# Shaping a nanobody against a ferredoxin family protein

The target is a ferredoxin family protein. Its binding site combines loops with helix and strand residues, presenting exposed backbone, aromatic side chains and a largely acidic stretch.

Target sequence: MSEEKLYAGIPRREIPWYPRINYELCIGCGQCYNFCPHGVYEWDEEKDRPVVVNPYECVIGCVACGKICDQDAISFPKKEEINDLIKRLREKYAHEKGGSGPGG

Starting nanobody: QVQLQESGGGLVQAGGSLRLSCAASGSSFSVRNMGWYRQAPGKQRELVAHSNSYGRLYYADSVKGRFTISRDNAKNTVYLQMNSLKPEDTAVYYCNAFVRLSYYRYGTYWGQGTQVTVSS

Backbone model:
């Protein structure tokens, strides 16, 4: 509303870069929750496992919590697909906000 | 503030056994998950065994069938029974705990480590 998080001129929520947790592999060690400084995770006490509650606080391109996970339970989208999406979105928002001409 | 104290490390012949213990102490906490990690010289630390509050157990492939993790929740203590020890099990073994400190506040704590040396 008064504040929308942007990445290179693109609304952050249009870029689906965030960790995905395979709960079949997760052992609930808590390291991802403790490591991430961006508040991406909260802890589900009932199921004793991490939950991605703020996916758009994840830094685009960051995979650090996946590397820390000894169980390889955390995955991310393919970087090529995200890069292609970002390129298309930059063109869209550059046309709308680029100032190359009126209307857009 | 939570402190983890390991004990039970030492020197042992190949084929022998050791039992490690790790007790959590401090004020105003409850232990959720506990595990054992190890680090040999020049190698990355690796997870050895883990026990969560569901009762779910994990063992690294290199120790399956030889090591057993168990817990005494009344004492906030986790154990690692290590049987059929091999020289490649030589490492510093670290206890780790994931702990509830207060409502919606959690922390991960490490012990100082205990040396296990397996001679051939």
């Amino acid at each position: 509303m008064s504040e929308e998080k942007l990445y290179a001129g693109i609304p952050r929520r249009e870029i689906p870069w965030y960790p995905r947790i395979n709960y079949e592999l997760c052992i609930g060690c808590g390291q991802c929750y403790n490591f991430c400084p961006h508040g991406v995770y909260e802890w589900d006490e009932e199921k004793d496992r991490p939950v991605v509650v703020n996916p758009y606080e994840c830094v685009i391109g960051c995979v650090a919590c996946g590397k820390i996970c000894d169980q390889d339970a955390i995955s991310f989208p393919k970087k090529e697909e995200i890069n292609d999406l970002i390129k298309r979105l930059r063109e869209k928002y550059a046309h709308e906000k680029g100032g190359s001409g009126p209307g857009g | 503030q939570v402190q983890l104290q390991e004990s039970g490390g030492g020197l042992v012949q190949a084929g022998g056994s050791l039992r490690l213990s790790c007790a959590a102490s401090g004020s105003s906490f409850s232990v959720r998950n506990m595990g054992w990690y190890r680090q040999a010289p020049g190698k990355q630390r690796e997870l050895v065994a883990h026990s969560n509050s569901y009762g779910r157990l994990y063992y690294a492939d290199s120790v399956k069938g030889r090591f057993t993790i168990s817990r005494d929740n009344a004492k906030n203590t986790v154990y690692l029974q290590m049987n059929s020890l091999k020289p490649e099990d030589t490492a510093v073994y670290y206890c780790n705990a994931f702990v509830r400190l207060s409502y919606y506040r959690y922390g991960t704590y490490w012990g100082q480590g205990t040396q296990v040396t397996v001679s051939s």

Residues are numbered sequentially along each chain, not by an antibody scheme. However plausible, all structures and binding effects here are computed, not measured.

## 1. What do Y54W, F98Y and Y106F do to the starting design?

Predicted binding is greatly reduced. Originally, binder Tyr54 rests against target Lys47 and Asp48, while CDR3 residues Phe98 and Tyr106 cover target Tyr33 and Trp43. Removing Tyr106's hydroxyl may cost a hydrogen bond to target Glu45, but the variant cannot be placed reliably.

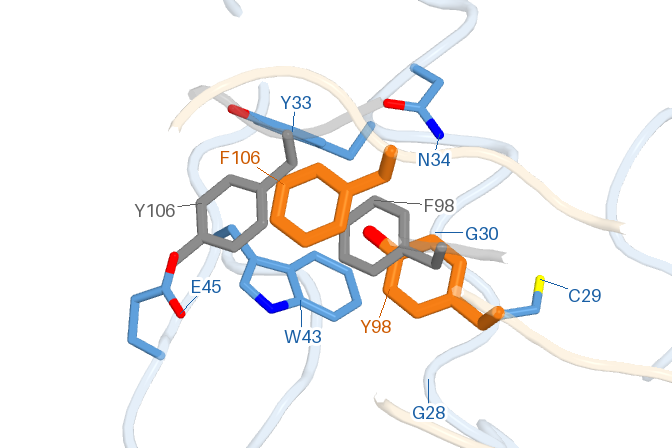
F98Y and Y106F near target Tyr33, Trp43 and Glu45, with old side chains gray, new ones orange and target residues blue. Throughout, dashed lines are the polar contacts of just the one model drawn; some don't hold up in repeat predictions, and the text doesn't count them.

## 2. How do R32L and N33Q fare in CDR1?

The modelled interaction gets much weaker, with no dependable binding geometry. Leucine cannot reproduce binder Arg32's salt bridge to target Asp48, and glutamine may be too long to preserve binder Asn33's hydrogen bond to the target's Gly28 backbone.

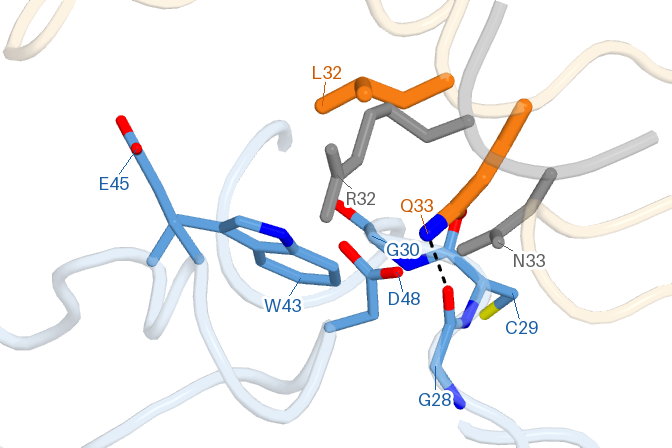
R32L and N33Q near target Gly28, Glu45 and Asp48.

## 3. What does T108S change in CDR3?

Predicted binding is improved, and this variant becomes the current lead. Serine keeps threonine's contact with target Asn34 and adds a backbone hydrogen bond to it. Losing a methyl group may let CDR3 settle better, since binder Asn96 and Tyr106 also gain hydrogen bonds, to target Gln31 and Tyr33 respectively.

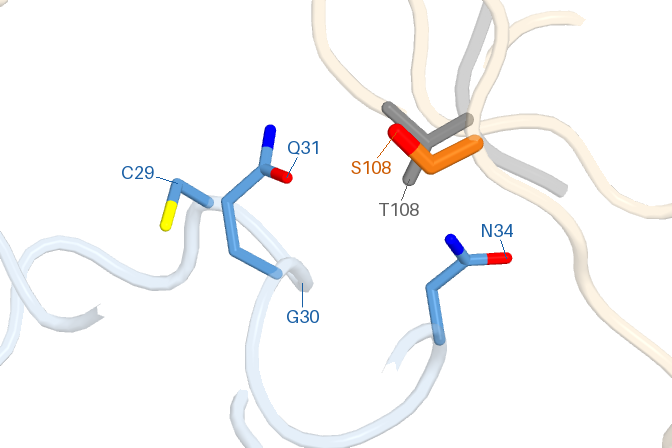
T108S beside target Gln31 and Asn34.

## 4. What follows from S30K and N52D?

The variant is predicted to bind more tightly, so both mutations join the current lead. In CDR2, Asn52 only grazes target Asp48, whereas Asp52 forms a salt bridge with target Arg49, perhaps outweighing repulsion from Asp48. Binder Arg32 also gains a salt bridge to target Glu45. Binder position 30 makes no lasting contact either way, though neither mutation is tested alone.

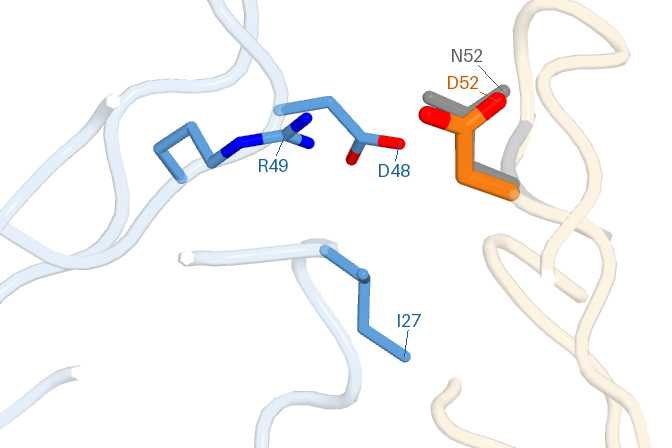
N52D beside target Asp48 and Arg49.

## 5. What happens with R32E and N33R?

The pair is predicted to be severely damaging, and no convincing complex emerges. Binder Arg32 pairs with target Glu45 and Asp48, which would probably repel glutamate. Arginine at binder position 33 may also crowd the target's Gly28 loop.

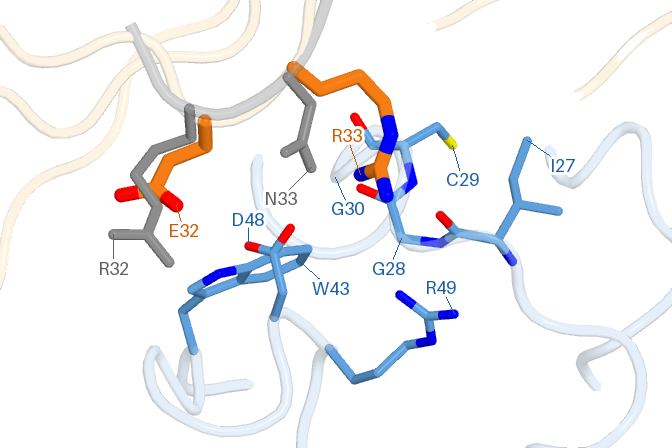
R32E and N33R overlaid on the earlier design's pose, near target Gly28 and Asp48.

## 6. How does CDR2 respond to D52Y, Y54L and Y58I?

Predicted binding is sharply reduced. Binder Tyr52 trades the salt bridge with target Arg49 for contacts with target Ile27. Binder Leu54 loses tyrosine's hydrogen bonds to the target's Glu45 and Glu46 backbone, and binder Ile58 only brushes Ile27. The new contacts apparently cannot offset these losses.

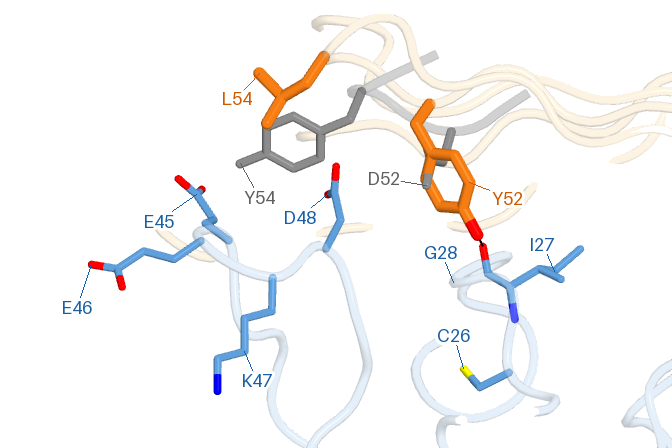
D52Y and Y54L near target Ile27, Glu46 and Asp48.

## 7. What is the effect of Y106L with S108T?

Together they are predicted to weaken binding. Binder Leu106 still meets target Tyr33 and Trp43 but loses tyrosine's packing and hydrogen bond with target Glu45. Binder Thr108 holds target Asn34 but lacks serine's hydrogen bond to target Gln31. Either loss could contribute.

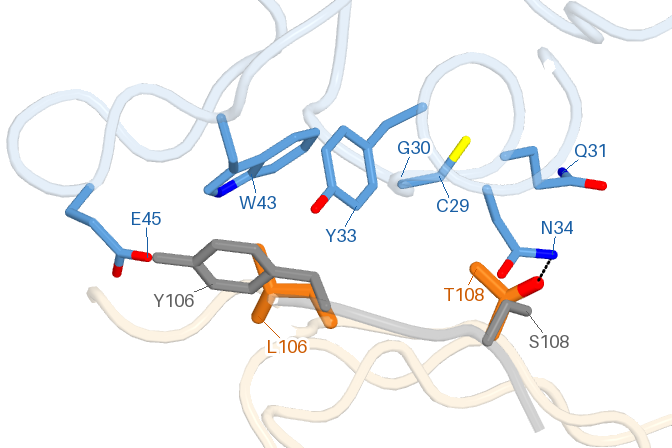
Y106L and S108T near target Gln31, Tyr33, Asn34 and Glu45.

## 8. Where do Y54K, F98W and Y104N lead?

The variant is predicted to bind far more weakly. Binder Lys54 keeps only a hydrogen bond to the target's Glu46 backbone. Binder Trp98 touches the same residues as phenylalanine, and binder position 104 stays peripheral. Lost ring packing at 54 or extra bulk at 98 could be responsible.

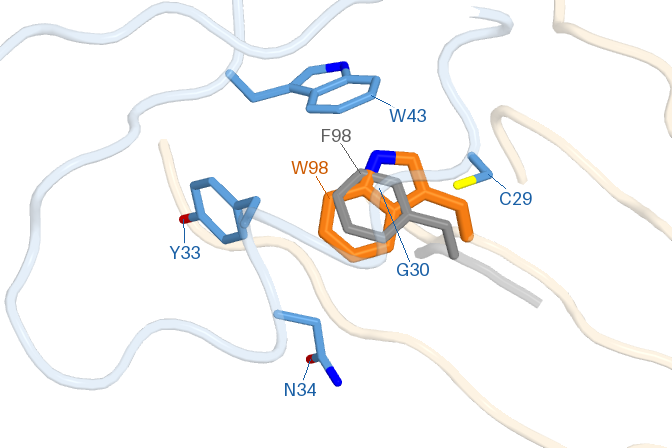
F98W beside target Gly30, Tyr33 and Trp43.

## 9. What comes of pairing R32L with D52H?

The modelled interaction gets far weaker. Binder His52 gains hydrogen bonds to target Asp48 but gives up the salt bridge to target Arg49, while binder Leu32 loses those to target Glu45 and Asp48. The added hydrogen bonds seem a poor substitute for charge pairing.

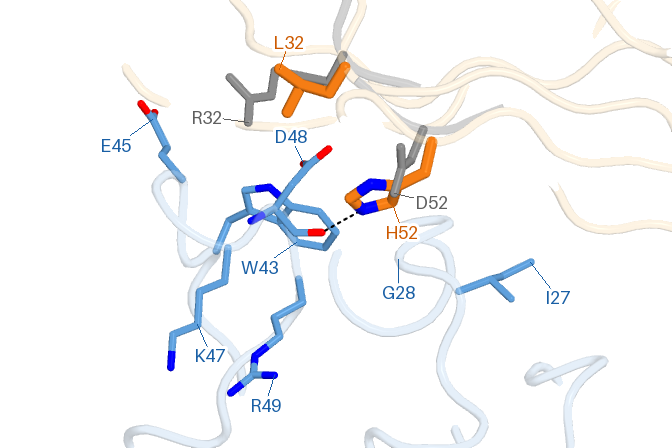
R32L and D52H near target Glu45, Asp48 and Arg49.

## 10. How do R56E, Y58L and Y106L perform together?

They are predicted to be highly damaging, leaving the nanobody's placement uncertain. In the current lead, Arg56 hydrogen-bonds to the target's Lys47 backbone, Tyr58 lies against target Ile27 and Gln71, and Tyr106 reaches target Glu45. With all three changed, no single cause stands out.

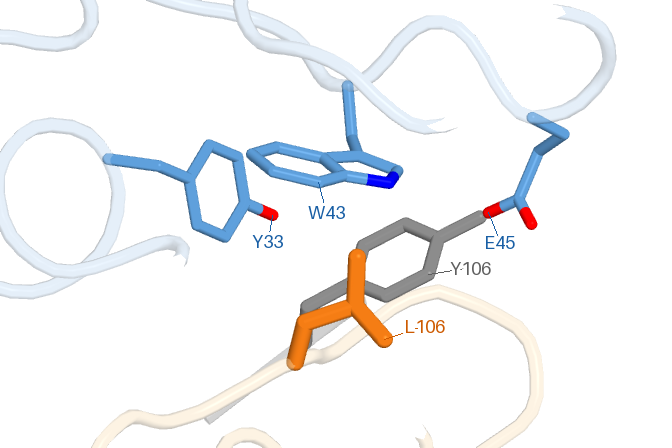
Y106L beside target Tyr33, Trp43 and Glu45.

## 11. What does N33R do alone?

Predicted binding is greatly reduced, and no reliable arrangement is found. The compact amide of binder Asn33 suits a close hydrogen bond to the target's Gly28 backbone. A long, charged arginine probably cannot fit the same space.

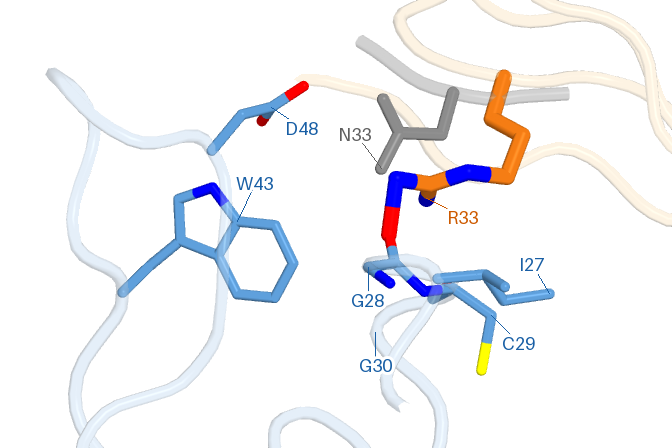
N33R near target Gly28, Cys29 and Gly30.

## 12. What about R32Y, Y58L and R100H?

This combination is predicted to weaken binding severely, with no trustworthy complex to inspect. Binder Arg32 and Arg100, from CDR1 and CDR3, both form salt bridges with target Glu45. Tyrosine and mostly neutral histidine are unlikely to replace that attraction, and binder Leu58 offers less packing surface than tyrosine.

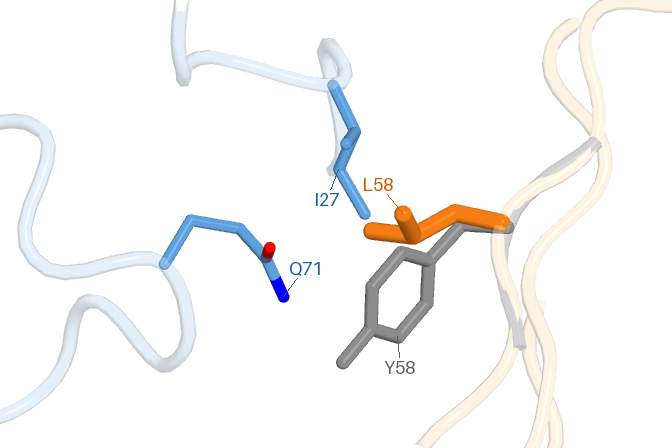
Y58L overlaid on the earlier design's pose, beside target Ile27 and Gln71.

## 13. What results from N33F, S53Y and Y58S?

The nanobody is predicted to bind much more weakly. Binder Phe33 and Tyr53 replace hydrogen bonds to target Gly28 and Asp48, respectively, with packing alone, while binder Ser58 loses touch with target Ile27 and Gln71. Covering polar groups without bonding to them may be costly.

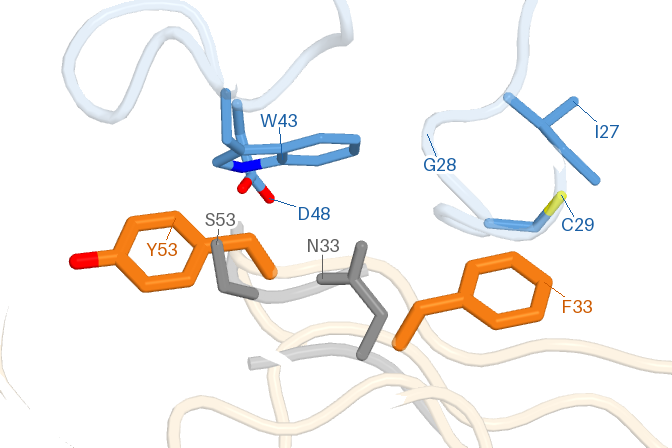
N33F and S53Y near target Ile27, Gly28 and Asp48.

## 14. How does R32L combine with Y106M?

Predicted binding is strongly reduced. Binder Met106 keeps contact with target Tyr33 and Trp43 but not Glu45, and binder Leu32 forms no salt bridges. Both mutations remove polar partners of the target's acidic stretch, a likely reason for the decline.

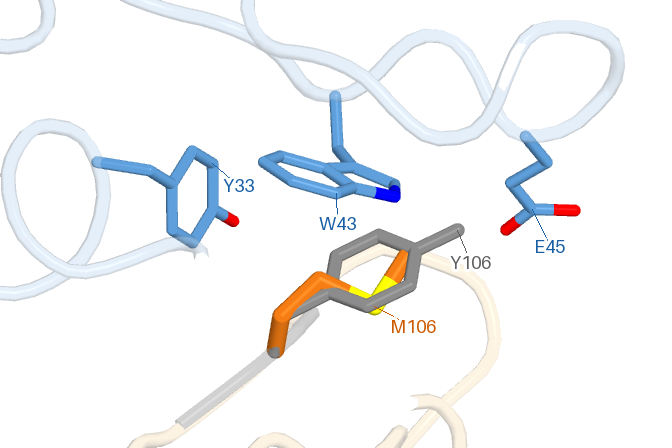
Y106M beside target Tyr33, Trp43 and Glu45.

## 15. What do Y58N, R100A and Y106M bring?

The modelled interaction gets weaker. Binder Ala100 and Met106 both lose target Glu45, and binder Asn58 retains target Ile27 but not Gln71. The decline is milder than with R32L and Y106M, possibly because binder Arg32 remains.

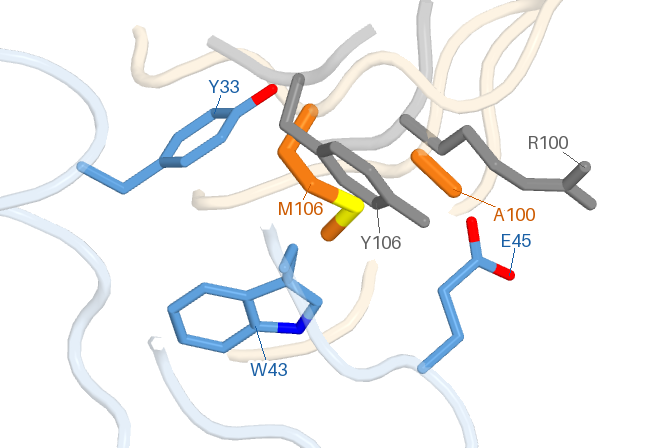
R100A and Y106M near target Tyr33, Trp43 and Glu45.

## 16. What if D52N and S108T restore two starting residues?

The reversal is predicted to be damaging. Binder Asn52 loses the salt bridge to target Arg49, and binder Thr108 touches target Asn34 without serine's hydrogen bonds to it and to target Gln31. This agrees with variants 3 and 4, without separating the two positions.

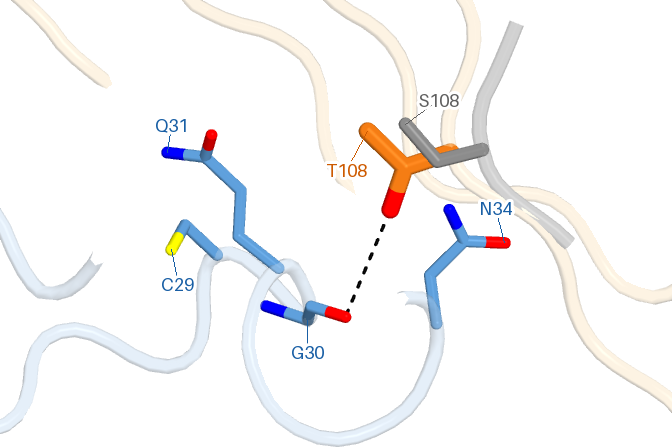
S108T beside target Gln31 and Asn34.

## 17. How do S102E, Y103E and Y104K affect the design?

They are predicted to be advantageous, and all three enter the current lead. Before and after, CDR3 positions 102 and 103 make no persistent contact, and position 104 only skims target Tyr33. Direct contacts do not explain the gain.

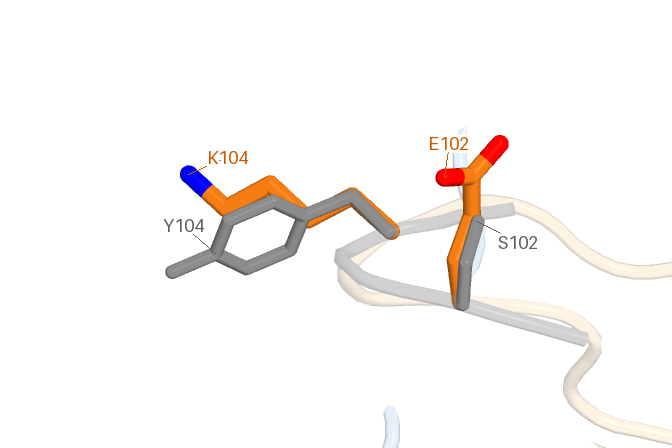
S102E and Y104K, with no target residue near enough to draw.

## 18. What happens with R32D, H50N and Y58N?

Predicted binding is drastically reduced, and the complex is no longer well defined. Binder Asp32 would likely repel target Glu45 and Asp48. The asparagines also remove the rings of binder His50 and Tyr58, which together cover target Ile27, Cys29 and Gln71.

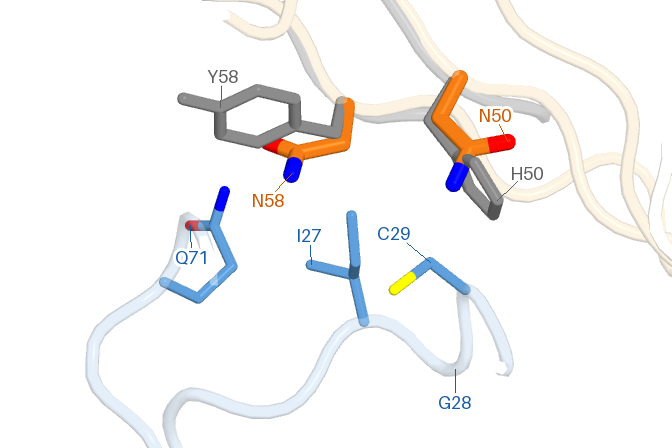
H50N and Y58N overlaid on the earlier design's pose, near target Ile27, Cys29 and Gln71.

## Which design comes out best?

Variant 17 does, carrying S30K, N52D, S102E, Y103E, Y104K and T108S. It is predicted to bind far more tightly than the starting nanobody, with a confidently modelled interface.

Final sequence: QVQLQESGGGLVQAGGSLRLSCAASGSSFKVRNMGWYRQAPGKQRELVAHSDSYGRLYYADSVKGRFTISRDNAKNTVYLQMNSLKPEDTAVYYCNAFVRLEEKRYGSYWGQGTQVTVSS

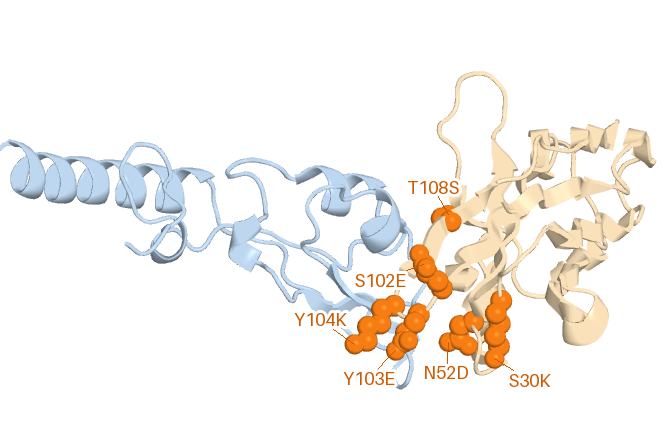
The final complex, with the target pale blue, the binder pale orange and side chains that differ from the start as orange spheres.

## What does this target want from a binder?

The predictions favor positive charges and hydrogen-bond partners facing target Glu45 and Asp48, supplied by binder Arg32, Arg100, Ser53, Tyr54 and Tyr106. They also favor rings: binder Phe98 and Tyr106 over target Tyr33 and Trp43, and binder His50 and Tyr58 against target Ile27. Most of this evidence comes from combined mutations.

Single mutations support compact polar side chains: binder Asn33 beside target Gly28, and binder Ser108 beside target Asn34. Binder Asp52 is favored together with Lys30, although its salt bridge to target Arg49 is not among the final model's contacts. Charged residues at binder positions 102 to 104 are favored as a group, for unclear reasons.

The predictions argue against removing or reversing the charge at binder position 32, enlarging position 33, or replacing the tyrosines at 54, 58 and 106.